Nanobody designs against a GlcG/HbpS family heme-binding protein

Target, from Mailhella: MVDVTLYHSIRNILNSLDELAADGAPVCLAIMHNDGALAALLRMPGVPGRIEHMAKGKAYTSVKMGCTTSALHDRLVRENITLADFMDPGMTSMPGGVPLIDKEGGILLGIGVSGRTAAEDEVLALRIRDMLQNDLNK

Starting nanobody, numbered sequentially: EVQLVESGGGVVQPGGSLRLSCVASRIISSLNNVAWYRQTPGNQRDWLATILLDGYKNYADSVKGRFTVSRDNAKNTVYLQMNSLRPEDTALYYCRDKLPGYWGQGTLVTVSS

Co-folded model of the target and the binder:
């Protein structure tokens, strides 16, 4: 089942976070289910507690909007609207949020990374997304 | 409210090509993750291809290699390029924005001699 595969894949990512993040500053990783409930949260040693909130917001936003938080930012600029127009204080357009999407475009999970620059956070979030996607493809 | 409009359908010979377009009708709305489907009478809609806002693409095995999905975010438009068309590709073609889940009205593609 997809849910069981994702559960095991998430556990493996959490166990590997030190290795995945070895190329830079420590991070906080948040993973949310498509219903907006938290699936996993791991804050590496040395990451300030306030960074947890941002990681969760990135994961949450990627689920709610079905796109990366950087793509949401581009949309806000293009349409000349603000994040407040969505009436959801839990959302962020700071890069580092990435959704996991099934074959048909249905949203499965949201991934949020914080602790580095926004661009670096997004790189790691995309890498984690690709690992989860590869496991689903097995 | 987002309204999706498909266009580009028509009658084409076997082996021919068509390019379908999917556009949101309201200026302030944008397409997110868009999927193409087709439907013949009496059957469920079949998934064909998906393109995400970031450009990631996926295809059903039945159309892989013949159909290509693409997008132009500046024009808020998604395209389905259909090549090497066969009579069994005759159907009503729909696009759907997966968030918030809107459907278009469909555009008819007929492949016949």
């Amino acid at each position: 089942m997809v849910d069981v595969t994702l559960y095991h894949s998430i556990r493996n990512i959490l166990n590997s976070l030190d290795e995945l993040a070895a190329d830079g500053a420590p991070v906080c990783l948040a993973i949310m289910h498509n219903d907006g409930a938290l699936a996993a949260l791991l804050r590496m040693p040395g990451v300030p507690g306030r960074i947890e909130h941002m990681a969760k917001g990135k994961a949450y936003t990627s689920v709610k909007m079905g796109c990366t938080t950087s793509a949401l930012h581009d949309r806000l600029v293009r349409e000349n609207i603000t994040l407040a127009d969505f009436m959801d204080p839990g959302m962020t357009s700071m890069p580092g949020g990435v959704p996991l999407i099934d074959k048909e475009g249905g949203i499965l999970l949201g991934i949020g990374v914080s602790g580095r620059t926004a661009a670096e956070d997004e790189v790691l979030a995309l890498r984690i997304r690709d690992m989860l996607q590869n496991d689903l493809n097995k | 409210e987002v309204q999706l409009v498909e266009s580009g359908g028509g009658v084409v010979q076997p082996g021919g090509s068509l390019r379908l377009s999917c556009v949101a009708s309201r200026i302030i709305s944008s397409l997110n993750n868009v999927a193409w489907y087709r439907q013949t009478p009496g059957n469920q809609r079949d998934w064909l291809a998906t393109i995400l806002l970031d450009g990631y693409k996926n295809y059903a095995d039945s159309v892989k290699g013949r159909f290509t999905v693409s997008r132009d975010n500046a024009k808020n438009t998604v395209y389905l390029q259909m090549n090497s068309l066969r009579p069994e590709d005759t159907a009503l073609y729909y696009c759907r924005d997966k968030l918030p889940g809107y459907w278009g009205q469909g555009t008819l593609v007929t492949v016949s001699s």

All structures and binding outcomes here are computational predictions, and none has been measured.

Design 1. What happens when the starting nanobody receives T50S in CDR2 and K98R in CDR3?

Result: The pair is predicted to diminish binding greatly. In the parent sequence, binder T50 rests against target E104 and hydrogen bonds to its backbone, while binder K98 lies against target G105. The variant cannot be placed reliably. Losing threonine's methyl group or adding arginine's broader tip could upset the fit around this target loop. Neither mutation is kept.

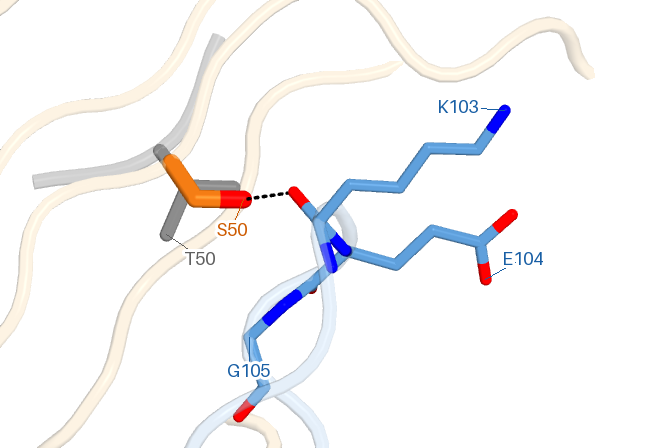
T50S near target K103, E104 and G105, with the old side chain gray, the new one orange and target residues blue. Each close-up shows one of several predicted models, with close polar atoms joined by dashes; the text follows the consensus of the predictions, so the two can differ.

Design 2. How does the nanobody fare with S30F in CDR1 and L53I in CDR2?

Result: Predicted binding is about the same. Binder F30 trades serine's hydrogen bonds to target R75 and E79 for packing against R75 and R78. Binder I53 retains leucine's contact with target A71 but loses C67. Elsewhere, binder K98 gains a salt bridge to target E104, while binder T50 and N58 lose hydrogen bonds to the target backbone. Gains and losses may cancel, and the parent sequence stays.

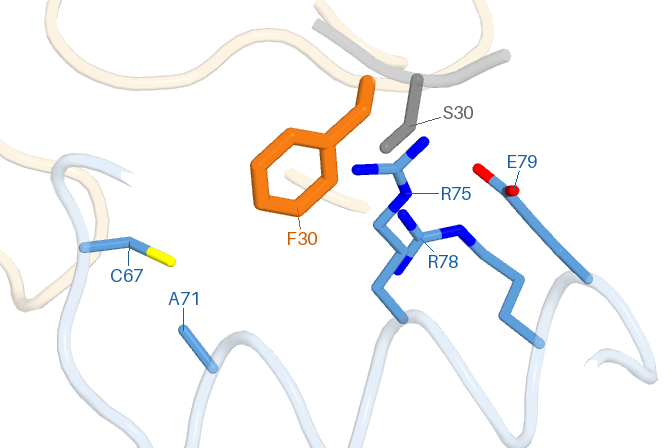
S30F with target C67, A71, R75, R78 and E79.

Design 3. What does N58D, in CDR2, do on its own?

Result: The modelled interaction gets weaker. Binder N58 sits against target K103 and hydrogen bonds to its backbone; with aspartate, the binding arrangement is uncertain. An acid beside a lysine may look attractive, but aspartate cannot donate a hydrogen bond to a backbone carbonyl as asparagine can, which may explain the loss. N58 is retained.

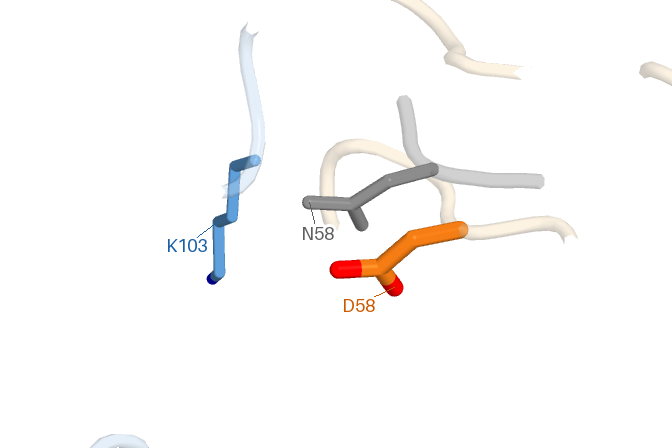
N58D beside target K103.

Design 4. What follows from combining D54E in CDR2 with L99Q in CDR3?

Result: This design is predicted to bind more tightly. Binder D54 only grazed target T68, whereas the longer glutamate settles against it. Binder Q99 replaces leucine's nonpolar contacts with target M65 and I107 by hydrogen bonds to the backbone of V63 and K64. An amide plausibly suits the exposed backbone near this helix end, though either mutation could supply the gain. In CDR1, N32 gains contacts with target C67 and R75, N33 switches its hydrogen bond from target G66 to G105, and S30 loses its bond to target E79. This becomes the parent sequence.

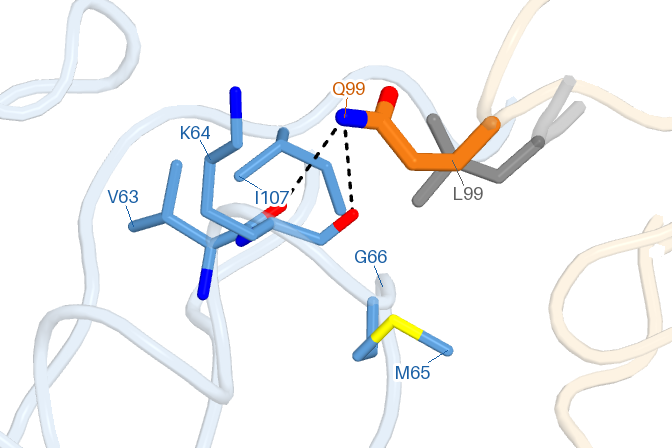
L99Q with target V63, K64, M65, G66 and I107.

Design 5. How does the new parent sequence respond to N58D in CDR2 together with Q99D in CDR3?

Result: Binding is predicted to be much weaker. Binder N58 and Q99 both hydrogen bond to the target backbone, at K103 and at V63 and K64 respectively. Aspartate removes their donor groups, a possible reason why no dependable complex emerges. N58D was already unfavorable alone, so the share due to Q99D is unknown. Both are discarded.

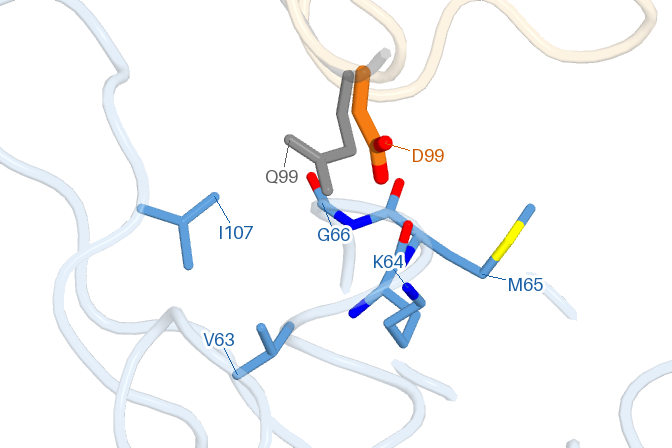
Q99D near target V63, K64 and M65, with the variant laid onto the earlier design's pose.

Design 6. What is the effect of the aromatic substitutions L53F in CDR2 and Q99W in CDR3?

Result: The modelled interaction gets far weaker. In the parent sequence, binder L53 nestles against target C67, A71 and R75, and binder Q99 bonds to the backbone of target V63 and K64. Rigid rings might crowd either site, and tryptophan cannot reproduce glutamine's amide geometry. The variant's placement is too uncertain to test these ideas, and the parent sequence stands.

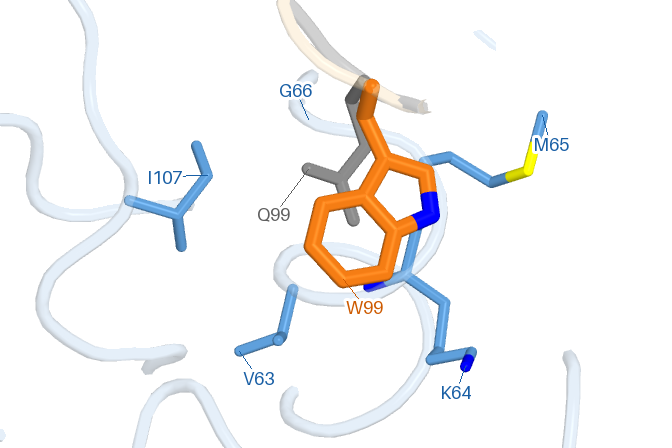
Q99W near target V63, K64 and M65, with the variant superimposed on the earlier design's pose.

Design 7. What do N33Y in CDR1 and L52M in CDR2 do together?

Result: They are predicted to diminish binding sharply. Binder N33 had hydrogen bonded to the backbone of target G105, and binder L52 had leaned on I101 in a target strand. The variant has no trustworthy binding arrangement. Tyrosine's stiff ring may fit poorly by the loop, or unbranched methionine may match I101 less well than leucine. Neither is carried forward.

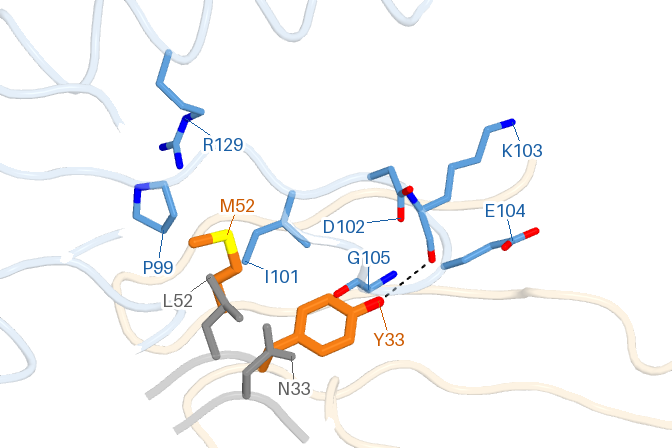
N33Y and L52M with target P99, I101, G105 and nearby residues.

Design 8. How do the CDR1 mutations I28T and S30V affect the interaction?

Result: The design is predicted to bind more weakly. The backbone of binder I28 had hydrogen bonded to target R75, but T28 merely brushes target F86. Binder V30, like the serine before it, makes only glancing contact with R75. Since the lost bond came from the main chain, a change in loop shape may be responsible, and either mutation could cause that. The parent sequence is unchanged.

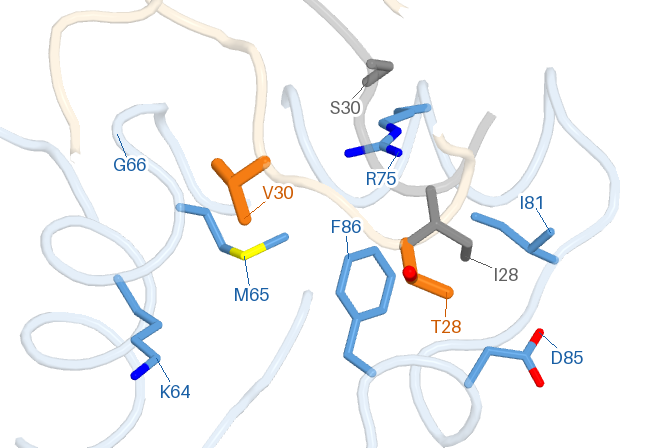
I28T and S30V with target R75, F86 and surrounding residues.

Design 9. What comes of pairing N58K in CDR2 with K98A in CDR3?

Result: Predicted binding drops steeply, and the model cannot settle on a complex. Lysine at binder position 58 replaces the amide that bonds to the backbone of target K103, and could bring like charges together. Alanine at binder position 98 removes most of the side chain that lay against target G105. Either could contribute, and both are dropped.

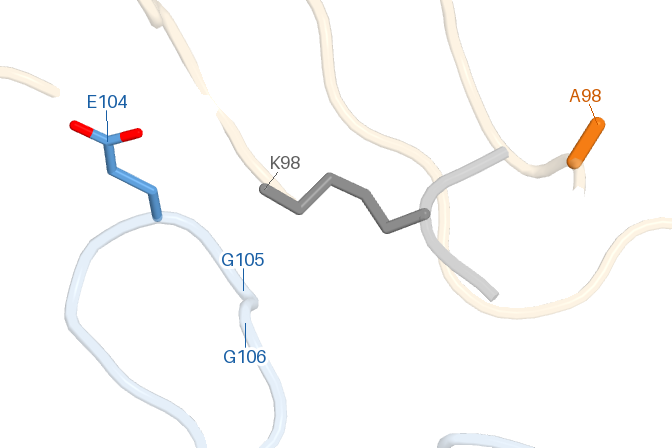
K98A near target E104, G105 and G106, with the variant laid onto the earlier design's pose.

Design 10. What does the single CDR1 mutation S30P do?

Result: It is predicted to diminish binding. Binder S30 has only a faint contact with target R75 in this parent sequence, so direct contacts do little to explain the outcome, and the variant's position is uncertain. Proline restricts the backbone and lacks its NH group, so it may distort CDR1. Serine stays.

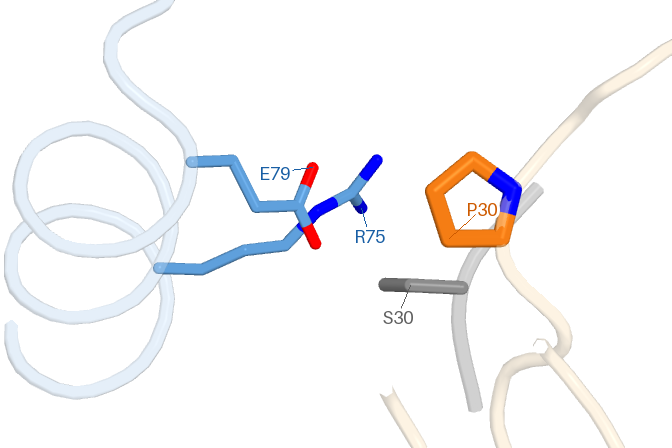
S30P near target R75 and E79.

Design 11. How does the nanobody fare with A35V in CDR1 and L52G in CDR2?

Result: This design is predicted to bind far more weakly, with no reliable placement on the target. Glycine removes the side chain with which binder L52 covers target I101, and may loosen CDR2. Binder A35 scarcely reaches target E104, but a larger valine could crowd its surroundings. The two effects cannot be separated, and the parent sequence remains.

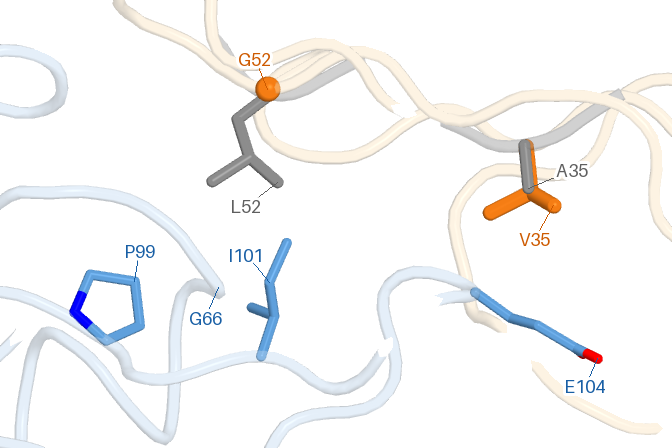
L52G and A35V near target G66, P99, I101 and E104, with the variant superimposed on the earlier design's pose.

Design 12. What happens with L52W alone, in CDR2?

Result: The modelled interaction becomes much weaker. Tryptophan replaces the binder leucine that fits against target I101, and no convincing complex results. Designs with methionine or glycine here also fared badly, although each carried a second mutation. This suggests that the site needs leucine's particular size and shape, beyond simple hydrophobicity. L52 is retained.

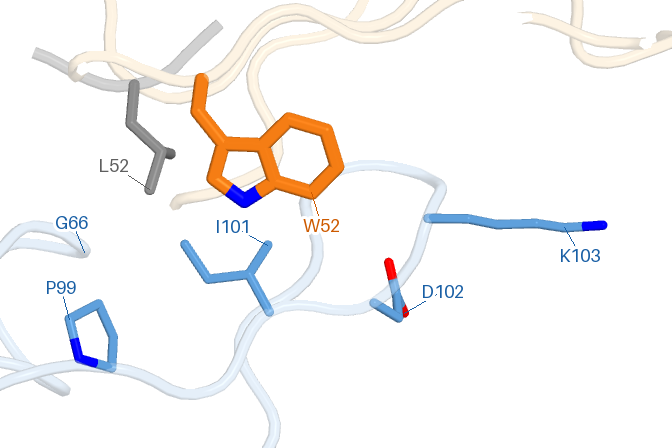
L52W with target G66, P99, I101, D102 and K103.

Design 13. What is the effect of two arginines, N33R in CDR1 and P100R in CDR3?

Result: The pair is predicted to boost binding. Binder R33 preserves asparagine's hydrogen bond to the backbone of target G105 and adds packing against G66 and I107, for which a long, flexible side chain seems well suited. Binder P100 had no consistent contact, and R100 lies near target R75, a potentially repulsive pairing. Elsewhere, binder S30 hydrogen bonds to target E79 and binder Y56 meets target R129, while binder N32 and K98 lose contacts. R33 offers the more obvious explanation, but neither mutation is tested alone. Both enter the parent sequence.

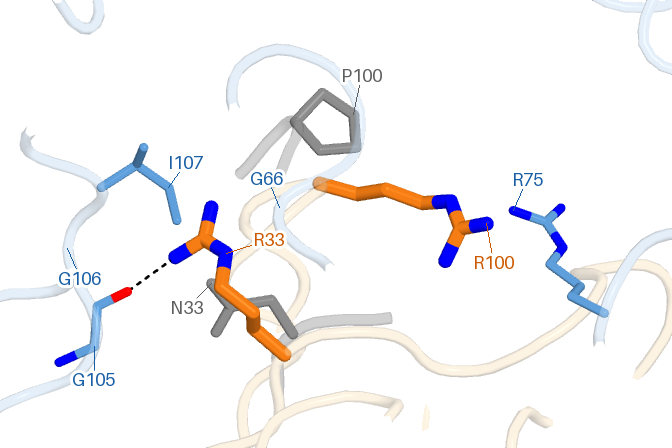
N33R and P100R with target G66, R75, G105, G106 and I107.

Design 14. What if CDR1 takes R33Q while R100P restores the original proline in CDR3?

Result: Predicted binding falls a long way. Binder Q33 still bonds to the backbone of target G105 and touches I107, but loses G66. Binder P100 makes no lasting contact, and binder S30 loses its hydrogen bonds to target E79, although binder K98 regains target G105. Evidently, keeping the G105 bond and removing the like-charge pairing is not enough. The arginines may help position the loops, and both stay.

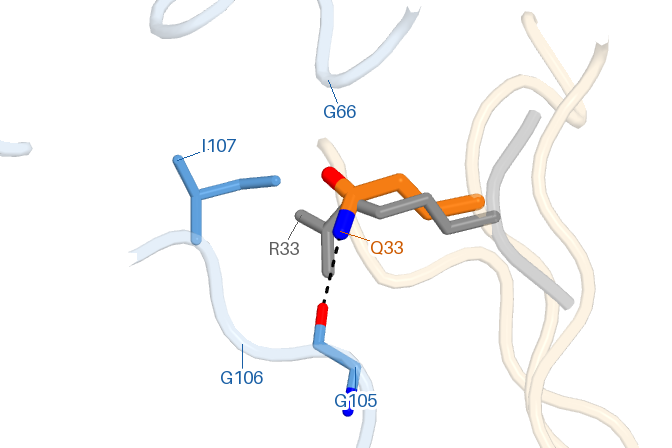
R33Q with target G66, G105, G106 and I107.

Design 15. How do S29A in CDR1 and L53R in CDR2 change the picture?

Result: The modelled interaction is about as strong as before. Binder A29 loses serine's hydrogen bond to target R75. Binder R53 keeps leucine's contact with target A71, gives up C67 and R75, and forms a salt bridge with D74. The nanobody shifts, gaining hydrogen bonds from its R33 and Y37 to target G66 and E104, while its S30 lets go of target R75 and E79. The new salt bridge appears to be part of an even trade, so the parent sequence stays.

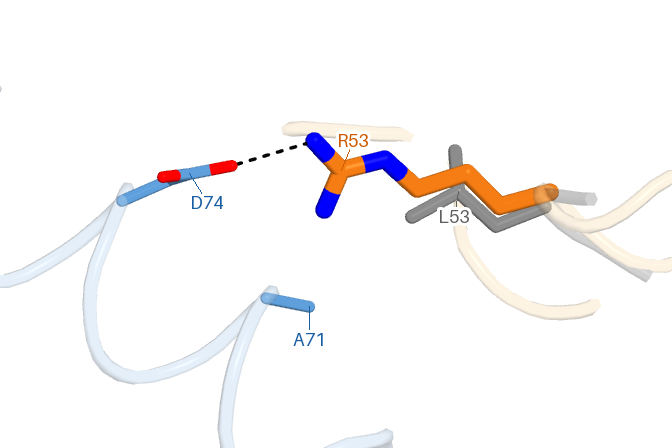
L53R with target A71 and D74, with the old binder laid onto the new pose.

Design 16. What does removing a CDR1 side chain with I28G do?

Result: Predicted binding is essentially unchanged. Neither isoleucine nor glycine at binder position 28 contacts the target consistently in this background, so the side chain seems dispensable. Some contacts disappear elsewhere, including the backbone hydrogen bond from binder S30 to target E79 and the salt bridge from binder D61 to target K103, without an evident cost. The mutation is not adopted.

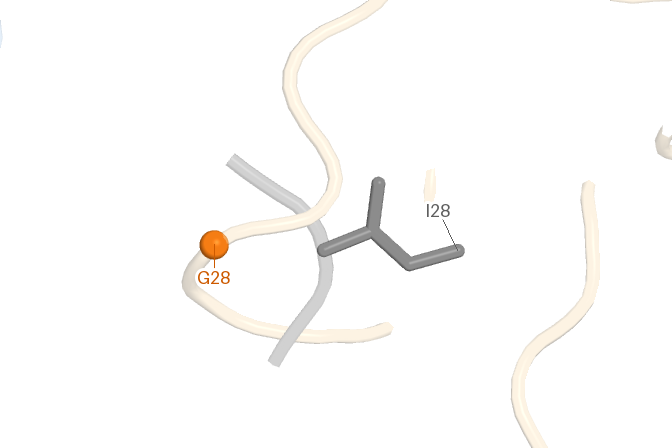
I28G, with no target residue close enough to be drawn.

Design 17. How does N32L, in CDR1, affect the interaction?

Result: The design is predicted to bind more tightly. Binder N32 had hydrogen bonded to the backbone of target M65, whereas leucine lies against target R75. Arginine's hydrocarbon stretch and flat tip offer a packing surface, which may be worth more here than the lost bond. The gain comes even though binder S30, R33 and N58 lose packing against target R75, G66 and K103, respectively. N32L is kept.

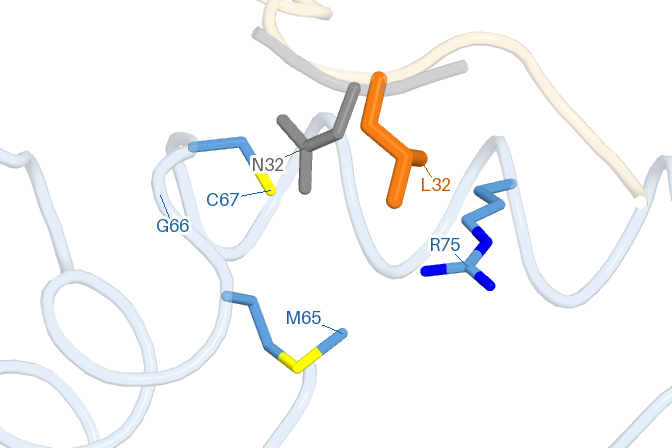
N32L with target M65, G66, C67 and R75.

Design 17 is the best overall. It carries N32L, N33R, D54E, L99Q and P100R, has a confidently modelled interface, and is predicted to bind far more tightly than the starting nanobody.

Final sequence: EVQLVESGGGVVQPGGSLRLSCVASRIISSLLRVAWYRQTPGNQRDWLATILLEGYKNYADSVKGRFTVSRDNAKNTVYLQMNSLRPEDTALYYCRDKQRGYWGQGTLVTVSS

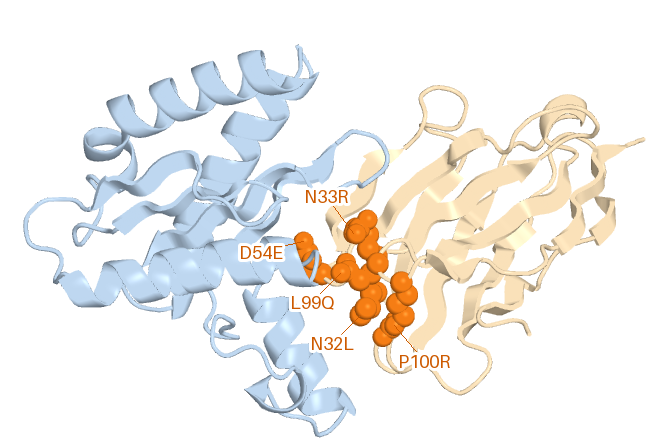
The final complex, with the target pale blue, the binder pale orange and side chains that differ from the start as orange spheres.

What does this target want from a binder? The predictions favor side chains that hydrogen bond to its exposed backbone. Binder R33, T50 and N58 hold the target loop at G105, E104 and K103, supported by framework W47 and a salt bridge from D61 to target K103. Binder Q99 and E54 reach the backbone of target K64 and T68. The small polar S30 pairs with target E79.

They also favor medium-sized nonpolar side chains on the binder: L52 against target I101, with Y56 alongside, L32 against target R75, and L53 across target C67, A71 and R75. Position 53 allows some variety, since designs with isoleucine or arginine there held level, and position 28 tolerates glycine. R33 and R100 are supported as a pair, as are E54 and Q99.

The clearest things to avoid, each predicted to weaken binding on its own, are tryptophan at binder position 52, aspartate at 58 and proline at 30. Paired mutations also suggest caution with tyrosine or glutamine at 33, aspartate or tryptophan at 99, phenylalanine at 53, and changes to T50 or K98. Overall, the predictions favor close fit and backbone hydrogen bonding over added bulk or simple matching of opposite charges.